The target is a heme NO-binding domain-containing protein from Flavobacteriaceae.

Target sequence: MKGFIFTNFLDFVEKSHGLEMVDDMISNTNLASGGVYSAFNSYDYNELVVLLTYFSKQTEIKDVVILEQFGRFVFPYLIGKHSYITKNYSKPLDFLAGIENHIHIEVKKIYNDADLPTFKVKNRTDNKLTLIYKSSRGLTYFAIGLIKESLNHFDVEGSVLIDDSYDKNEGVKLDIQLLT

Starting nanobody: DVQLVESGGGLVQPGGSLRLSCAASGFTFSKSPPGWFRQAPGKEREFIGAILLGFGFTYYADSEQGRFTISRDNSKNTLYLQMNSLRPEDTAVYYCAKRGPGRYSILRPSSYAYWGQGTLVTVSS

Predicted starting complex, target first:
């Protein structure tokens, strides 16, 4: 996992609960990195799980809520410096349908060895998009946060729901519905 | 000095709406916005919701099923609680509060060092 994710998670915690919380997390989690991250280096994904679990326990905020809000927090930092990516799209569902074939390719130009989840378009209408999310990591709610904030970027309201009836061995089915 | 002043309470009929205000001073509002609590007669203070990030993340108690909305106006250092579909069970003194240094839980009243005087909301026909 790229150090960019870790530096943004610590910044998210600082903005939510202050530098004292960040110092407490690093001091009490015994991370191999020591809590020192470079944006372009890669670090163990389990360090994020440790930080998330500690933050969730101390704040009593559910980890899925934290992940979703973190995804919304990261979106402008990930895309905002690279506005040329979003400027190619006038509609959010076109942007989201382009994750695999355009956005992930652009991200890999910046973060050469990034291990990215896959997003397959299953269904699409003018106001609906179904994505099949697959990853070696349990970051579904982080992805939901990114998707929700992308809708805000296009000044559009909508919902993102997990279809719990979908076969979890085939991935996570995300149903995106725009409000008219 | 940190000050929090609630206003907008009153008598309202069941199904009605109220908007409460919390005027804040003596701290950087946009970096540490207050949260909302209430205390019904004979009960302990109950968490309603709080803004955790300066850019608009809001966390609500699980018991608040979309009837209440927290918003803010940073230019006025003011936090708002919009309450809709009010019920007699919502009768309480409503407080805004700010967490103390080194206090991490948003849910617990003991994490909050600064409290307003409260504003009474009565929901009654």
């Amino acid at each position: 996992m790229k150090g960019f994710i870790f530096t943004n998670f610590l910044d998210f915690v600082e903005k939510s609960h202050g530098l004292e919380m960040v110092d407490d997390m690093i001091s009490n989690t015994n991370l191999a990195s020591g809590g020192v991250y470079s944006a372009f280096n890669s670090y163990d994904y389990n360090e994020l799980v440790v930080l998330l679990t500690y933050f969730s326990k101390q704040t009593e905020i559910k980890d899925v809520v934290i992940l979703e809000q973190f995804g919304r927090f990261v979106f402008p930092y990930l895309i905002g410096k690279h506005s040329y990516i979003t400027k190619n799209y006038s509609k959010p569902l076109d942007f989201l349908a382009g994750i695999e074939n355009h956005i992930h390719i652009e991200v890999k130009k910046i973060y050469n060895d990034a291990d990215l989840p896959t997003f397959k378009v299953k269904n699409r209408t003018d106001n609906k998009l179904t994505l099949i999310y697959k990853s070696s990591r349990g970051l579904t709610y982080f992805a939901i946060g990114l998707i929700k904030e992308s809708l805000n970027h296009f000044d559009v309201e909508g919902s993102v729901l997990i279809d719990d009836s979908y076969d979890k061995n085939e991935g996570v089915k995300l149903d995106i519905q725009l409000l008219t | 000095d940190v000050q929090l002043v609630e206003s907008g309470g009153g008598l309202v009929q069941p199904g009605g709406s109220l908007r409460l205000s919390c005027a804040a001073s003596g701290f950087t509002f946009s970096k540490s916005p207050p949260g909302w609590f209430r205390q019904a007669p004979g009960k302990e203070r109950e968490f309603i919701g709080a803004i955790l990030l300066g850019f608009g993340f809001t966390y609500y108690a699980d018991s608040e099923q979309g009837r209440f909305t927290i918003s803010r106006d940073n230019s006025k250092n003011t936090l708002y609680l919009q309450m809709n579909s009010l019920r007699p069970e919502d009768t309480a003194v409503y407080y805004c509060a700010k967490r103390g240094p080194g206090r991490y839980s948003i849910l617990r009243p003991s994490s909050y060092a600064y409290w307003g005087q409260g504003t009474l909301v009565t929901v009654s026909s």

All structures and binding changes described here are computational predictions rather than experimental observations.

The first design makes the mutation L53V in the nanobody's CDR2, and predicted binding is reduced. In the starting design, which serves as the template, L53 rests against the target's F12 and S16. With valine there, the nanobody has no reliable predicted placement. Valine is shorter and branches closer to the backbone, so it may fail to reach the surface that leucine covers.

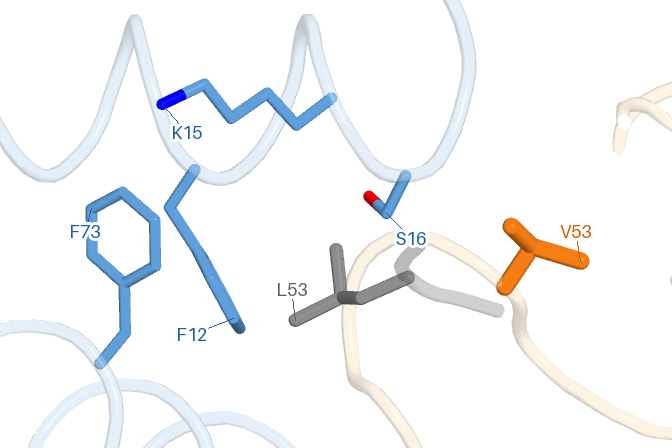
L53V near the target's F12, K15, S16 and F73, with the old side chain in gray, the new one in orange and target residues in blue. In every panel, a dashed line is a polar contact in that particular model; the discussion ignores those that don't recur across predictions.

F57S+I106F, which changes both CDR2 and CDR3, also scores below the template. F57 normally lies against the target's Q69, and I106 against the target's I61. The mutant's pose is too uncertain to read new contacts from. Removing a ring at one site could cost packing, and adding one at the other could cause crowding, but the pair does not separate these effects.

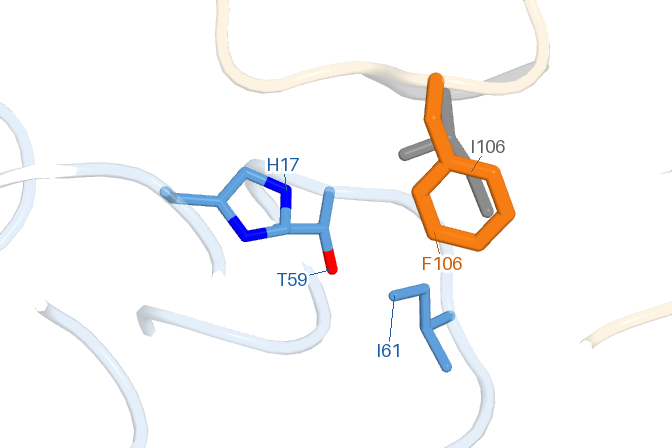
I106F, overlaid on the template's pose, beside the target's H17, T59 and I61.

R99S, in CDR3, is predicted to be neutral. The arginine only grazes the target's S16 and H17, and the serine makes no lasting contact, although a backbone hydrogen bond appears between the binder's L53 and the target's S16. The long, charged side chain seems to contribute little here. The template stays as it is.

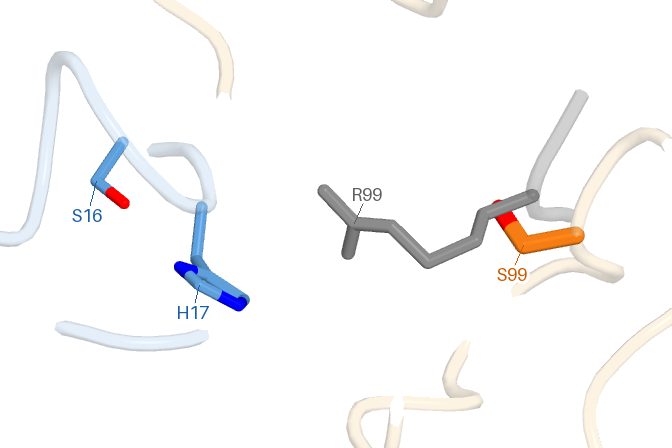
R99S with the target's S16 and H17.

With L52D+S105D, the nanobody is expected to be a weaker binder. In the template, L52 of CDR2 brushes the target's S16, H17 and I61, while S105 of CDR3 hydrogen-bonds to the target's E60. No dependable pose emerges for the mutant. An aspartate at 105 could repel that glutamate, and one at 52 would put a charge near a hydrophobic side chain, so either could be responsible.

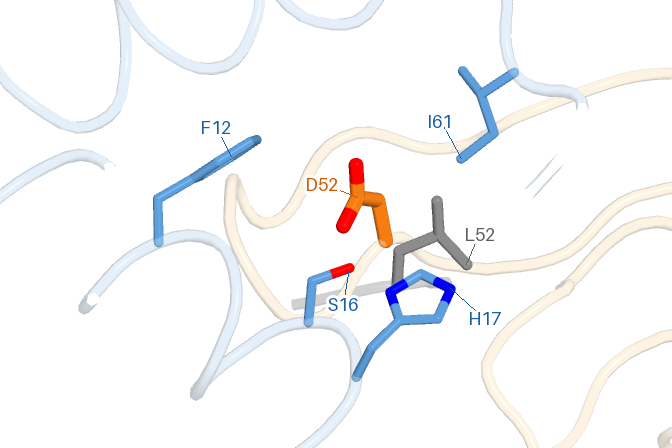
L52D, placed on the template's pose, among the target's F12, S16, H17 and I61.

F55L, in CDR2, improves predicted binding. Leucine sits against the target's F73 just as phenylalanine did, so this contact does not appear to need a second aromatic ring. Over in CDR3, new backbone-to-backbone hydrogen bonds join S105 to the target's Q58 and I106 to the target's T59. Perhaps the smaller side chain lets the whole nanobody settle more snugly. This design becomes the template.

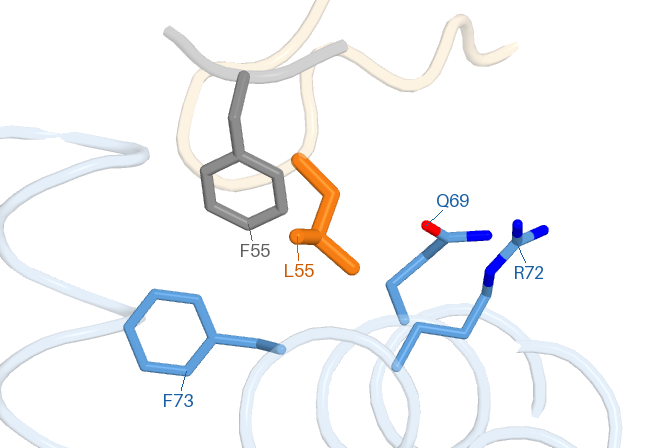
F55L alongside the target's Q69, R72 and F73.

F57L+L107D is predicted to be strongly deleterious. In the new template, F57 covers the target's V65 and Q69, and L107 of CDR3 leans on the target's E60. The mutant cannot be placed with confidence. An aspartate right next to that glutamate is a plausible source of repulsion, though losing the ring at 57 may also matter.

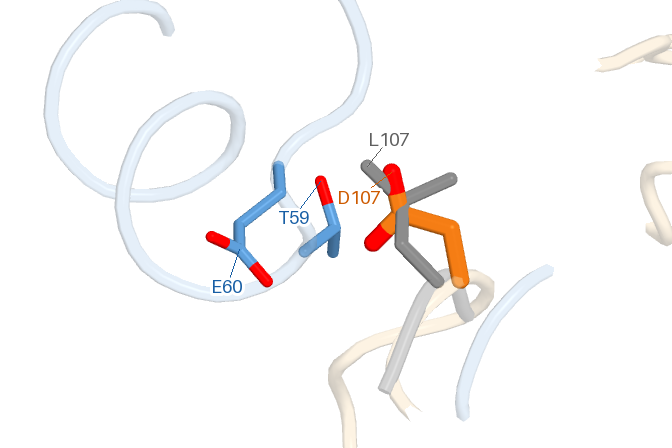
L107D, superimposed on the template's pose, next to the target's T59 and E60.

The single mutation S105F scores far below the template. The serine has several jobs: its backbone bonds to that of the target's Q58, and it both touches and hydrogen-bonds to the target's E60. Phenylalanine has no hydroxyl and is much bulkier. It probably cannot fit where the two backbones come so close, though there is no trustworthy mutant pose to confirm this.

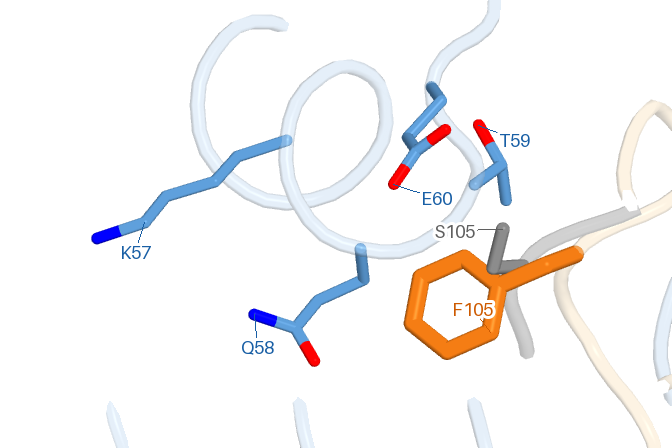
S105F by the target's K57, Q58, T59 and E60.

L107V is expected to help binding. Valine keeps the leucine's contact with the target's E60, and the gains turn up elsewhere: L55 reaches the target's K15, Y59 hydrogen-bonds to the backbone of the target's K62, and Y104 settles against the target's H17. A compact, uncharged side chain seems sufficient at 107 and may let both loops seat better. L107V joins F55L in the template.

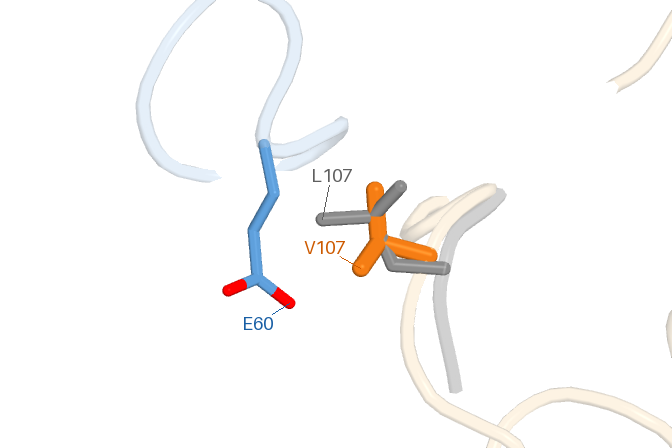
L107V and the target's E60.

For L52Y+S105N, predicted binding is sharply reduced. Locally, the contacts look fine. Where L52 touched the target's I61, tyrosine also reaches S16 and Q69 and hydrogen-bonds to the latter, while asparagine preserves the contacts of S105. Around them, however, the interface shifts. The binder's F57 leaves the target's V65 for F12 and R72, and the backbone of the binder's T58 bonds to the target's Q69. Meanwhile, Y104 loses both its backbone hydrogen bond and its packing with the target's H17. The larger side chains may displace interactions worth more than those they add, but neither mutation can be singled out.

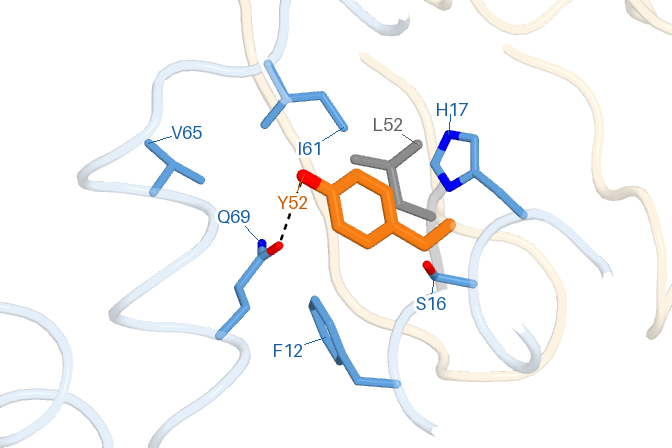
L52Y amid the target's F12, S16, H17, I61, V65 and Q69.

S105T is expected to hurt binding badly. Threonine retains a hydroxyl that could in principle bond to the target's E60, yet the prediction yields no convincing complex. It differs from serine by just a methyl group, which suggests that the site has very little room, or that branching disturbs the backbone bond to the target's Q58.

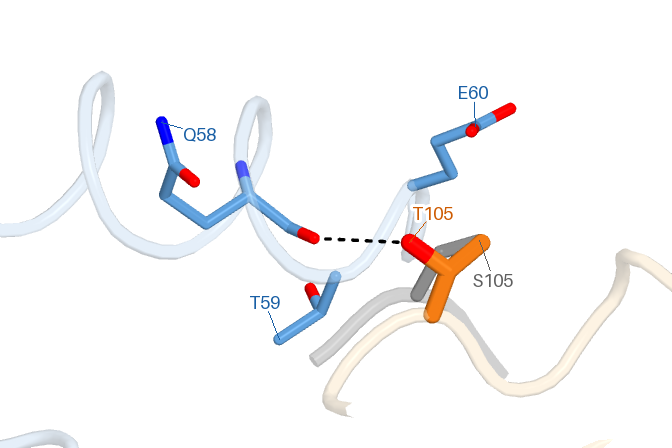
S105T beside the target's Q58, T59 and E60.

One position earlier in CDR3, Y104V is expected to make a much weaker binder. The tyrosine spreads across the target's H17, M21, D24 and Q58, and its backbone hydrogen-bonds to that histidine. The valine design has no well-defined pose. A small, branched side chain presumably cannot span the helical surface that a broad ring covers.

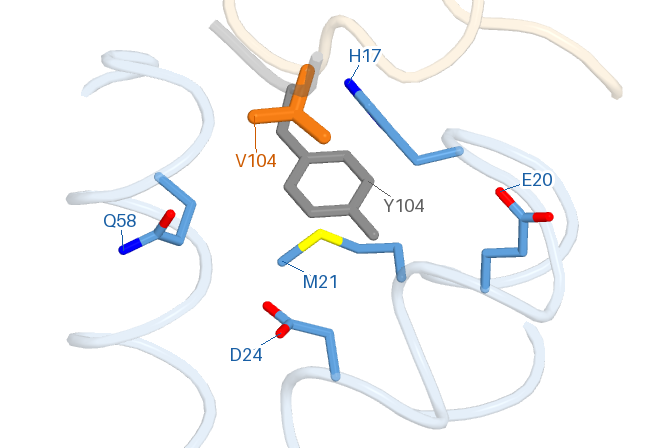
Y104V with the target's H17, E20, M21, D24 and Q58.

Back in CDR2, F57W scores below the template. Phenylalanine contacts both V65 and Q69 on the target, whereas tryptophan keeps only Q69, and the binder's L55 loses touch with the target's K15. Being aromatic is apparently not enough, and the larger ring may nudge the loop out of position.

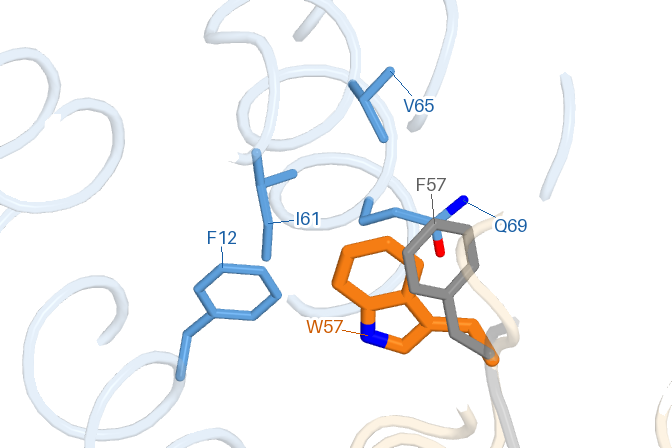
F57W near the target's F12, I61, V65 and Q69.

F57S, this time on its own, is predicted to be deleterious. Serine stays against the target's Q69 and even hydrogen-bonds to it, but gives up the target's V65. Packing is also lost between L55 and the target's K15, and between Y104 and the target's H17. Since both a larger and a smaller residue lose the V65 contact, phenylalanine's value probably lies in its hydrophobic fit, which the new hydrogen bond does not replace.

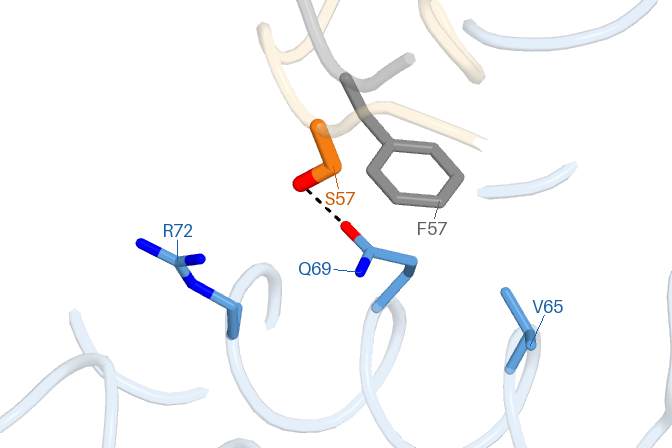
F57S next to the target's V65, Q69 and R72.

P34L+R99L, pairing a CDR1 mutation with one in CDR3, is predicted to be beneficial. The contacts do not explain why. Neither proline nor leucine at 34 makes steady contact with the target, and position 99 goes from skimming the target's S16 and H17 to skimming H17 alone. The leucines might help support the loops from within the nanobody, but that is conjecture, and neither is tested alone. Both enter the template.

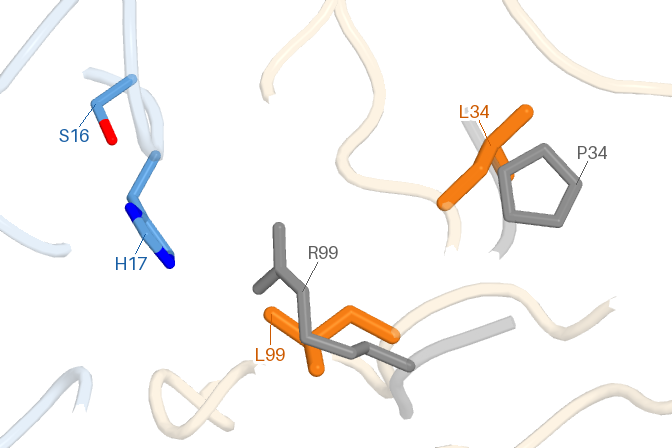
P34L+R99L with the target's S16 and H17.

G102K, in CDR3, leaves predicted binding essentially unchanged. Glycine makes only glancing contact with the target's E20, and lysine does no more. The opposite charges form no salt bridge, possibly because the flexible lysine stays mostly in solvent. The mutation is not carried forward.

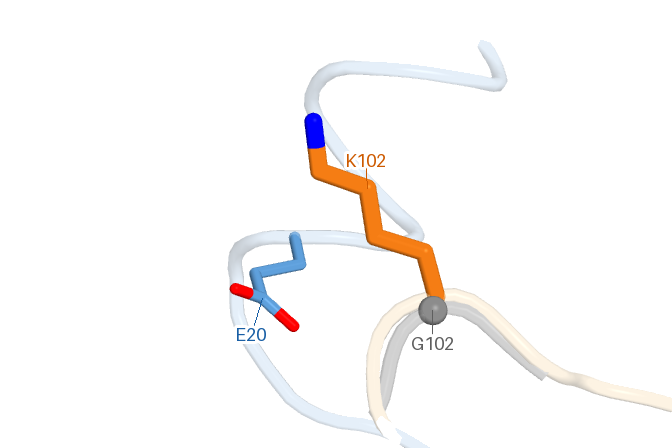
G102K and the target's E20.

The best design overall is F55L+L107V+P34L+R99L. Its predicted binding is far better than that of the starting nanobody, and its interface is modelled with confidence.

Final sequence: DVQLVESGGGLVQPGGSLRLSCAASGFTFSKSPLGWFRQAPGKEREFIGAILLGLGFTYYADSEQGRFTISRDNSKNTLYLQMNSLRPEDTAVYYCAKLGPGRYSIVRPSSYAYWGQGTLVTVSS

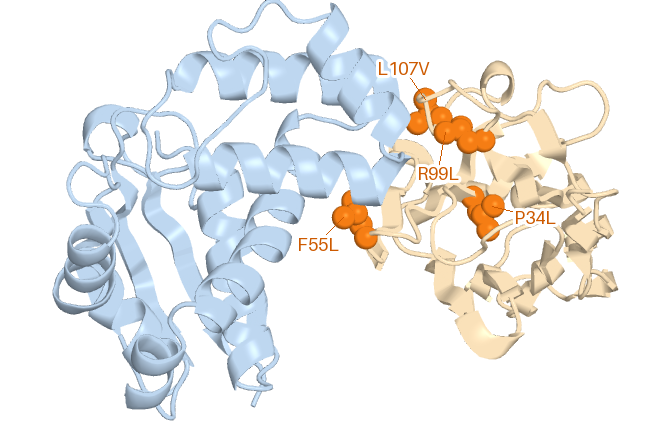
The final complex, with the target in pale blue, the binder in pale orange and the side chains that differ from the start as orange spheres.

For this target, the predictions favor a binder whose CDR3 runs closely along the target's Q58 to I61. The binder's S105 and I106 form backbone hydrogen bonds with that stretch, I106 rests on the target's I61, and S105, V107 and R108 gather around the target's E60, with the arginine supplying a salt bridge. Serine is preferred at 105 over everything tried, and compact valine over leucine at 107. Position 104 appears to need a broad side chain like tyrosine, which in the final model covers the target's H17, M21, D24 and Q58 and also hydrogen-bonds to D24.

In CDR2, the predictions favor hydrophobic side chains of a suitable size: leucine over valine at 53, leucine at 55 against the target's F12, K15, S16 and F73, and phenylalanine at 57 across the target's V65 and Q69. The binder's Y59 lies on the target's I61 and V65, and its framework residue D62 forms a salt bridge with the target's K62, though neither position is varied here. Leucines at 34 and 99 are favored as a pair, despite making little contact.

The changes to avoid, according to the predictions, are enlarging S105 even slightly, shrinking Y104, and swapping F57 for something much smaller or bulkier. Aspartates near the target's E60 also look unwise, although both designs that place one there carry a second mutation.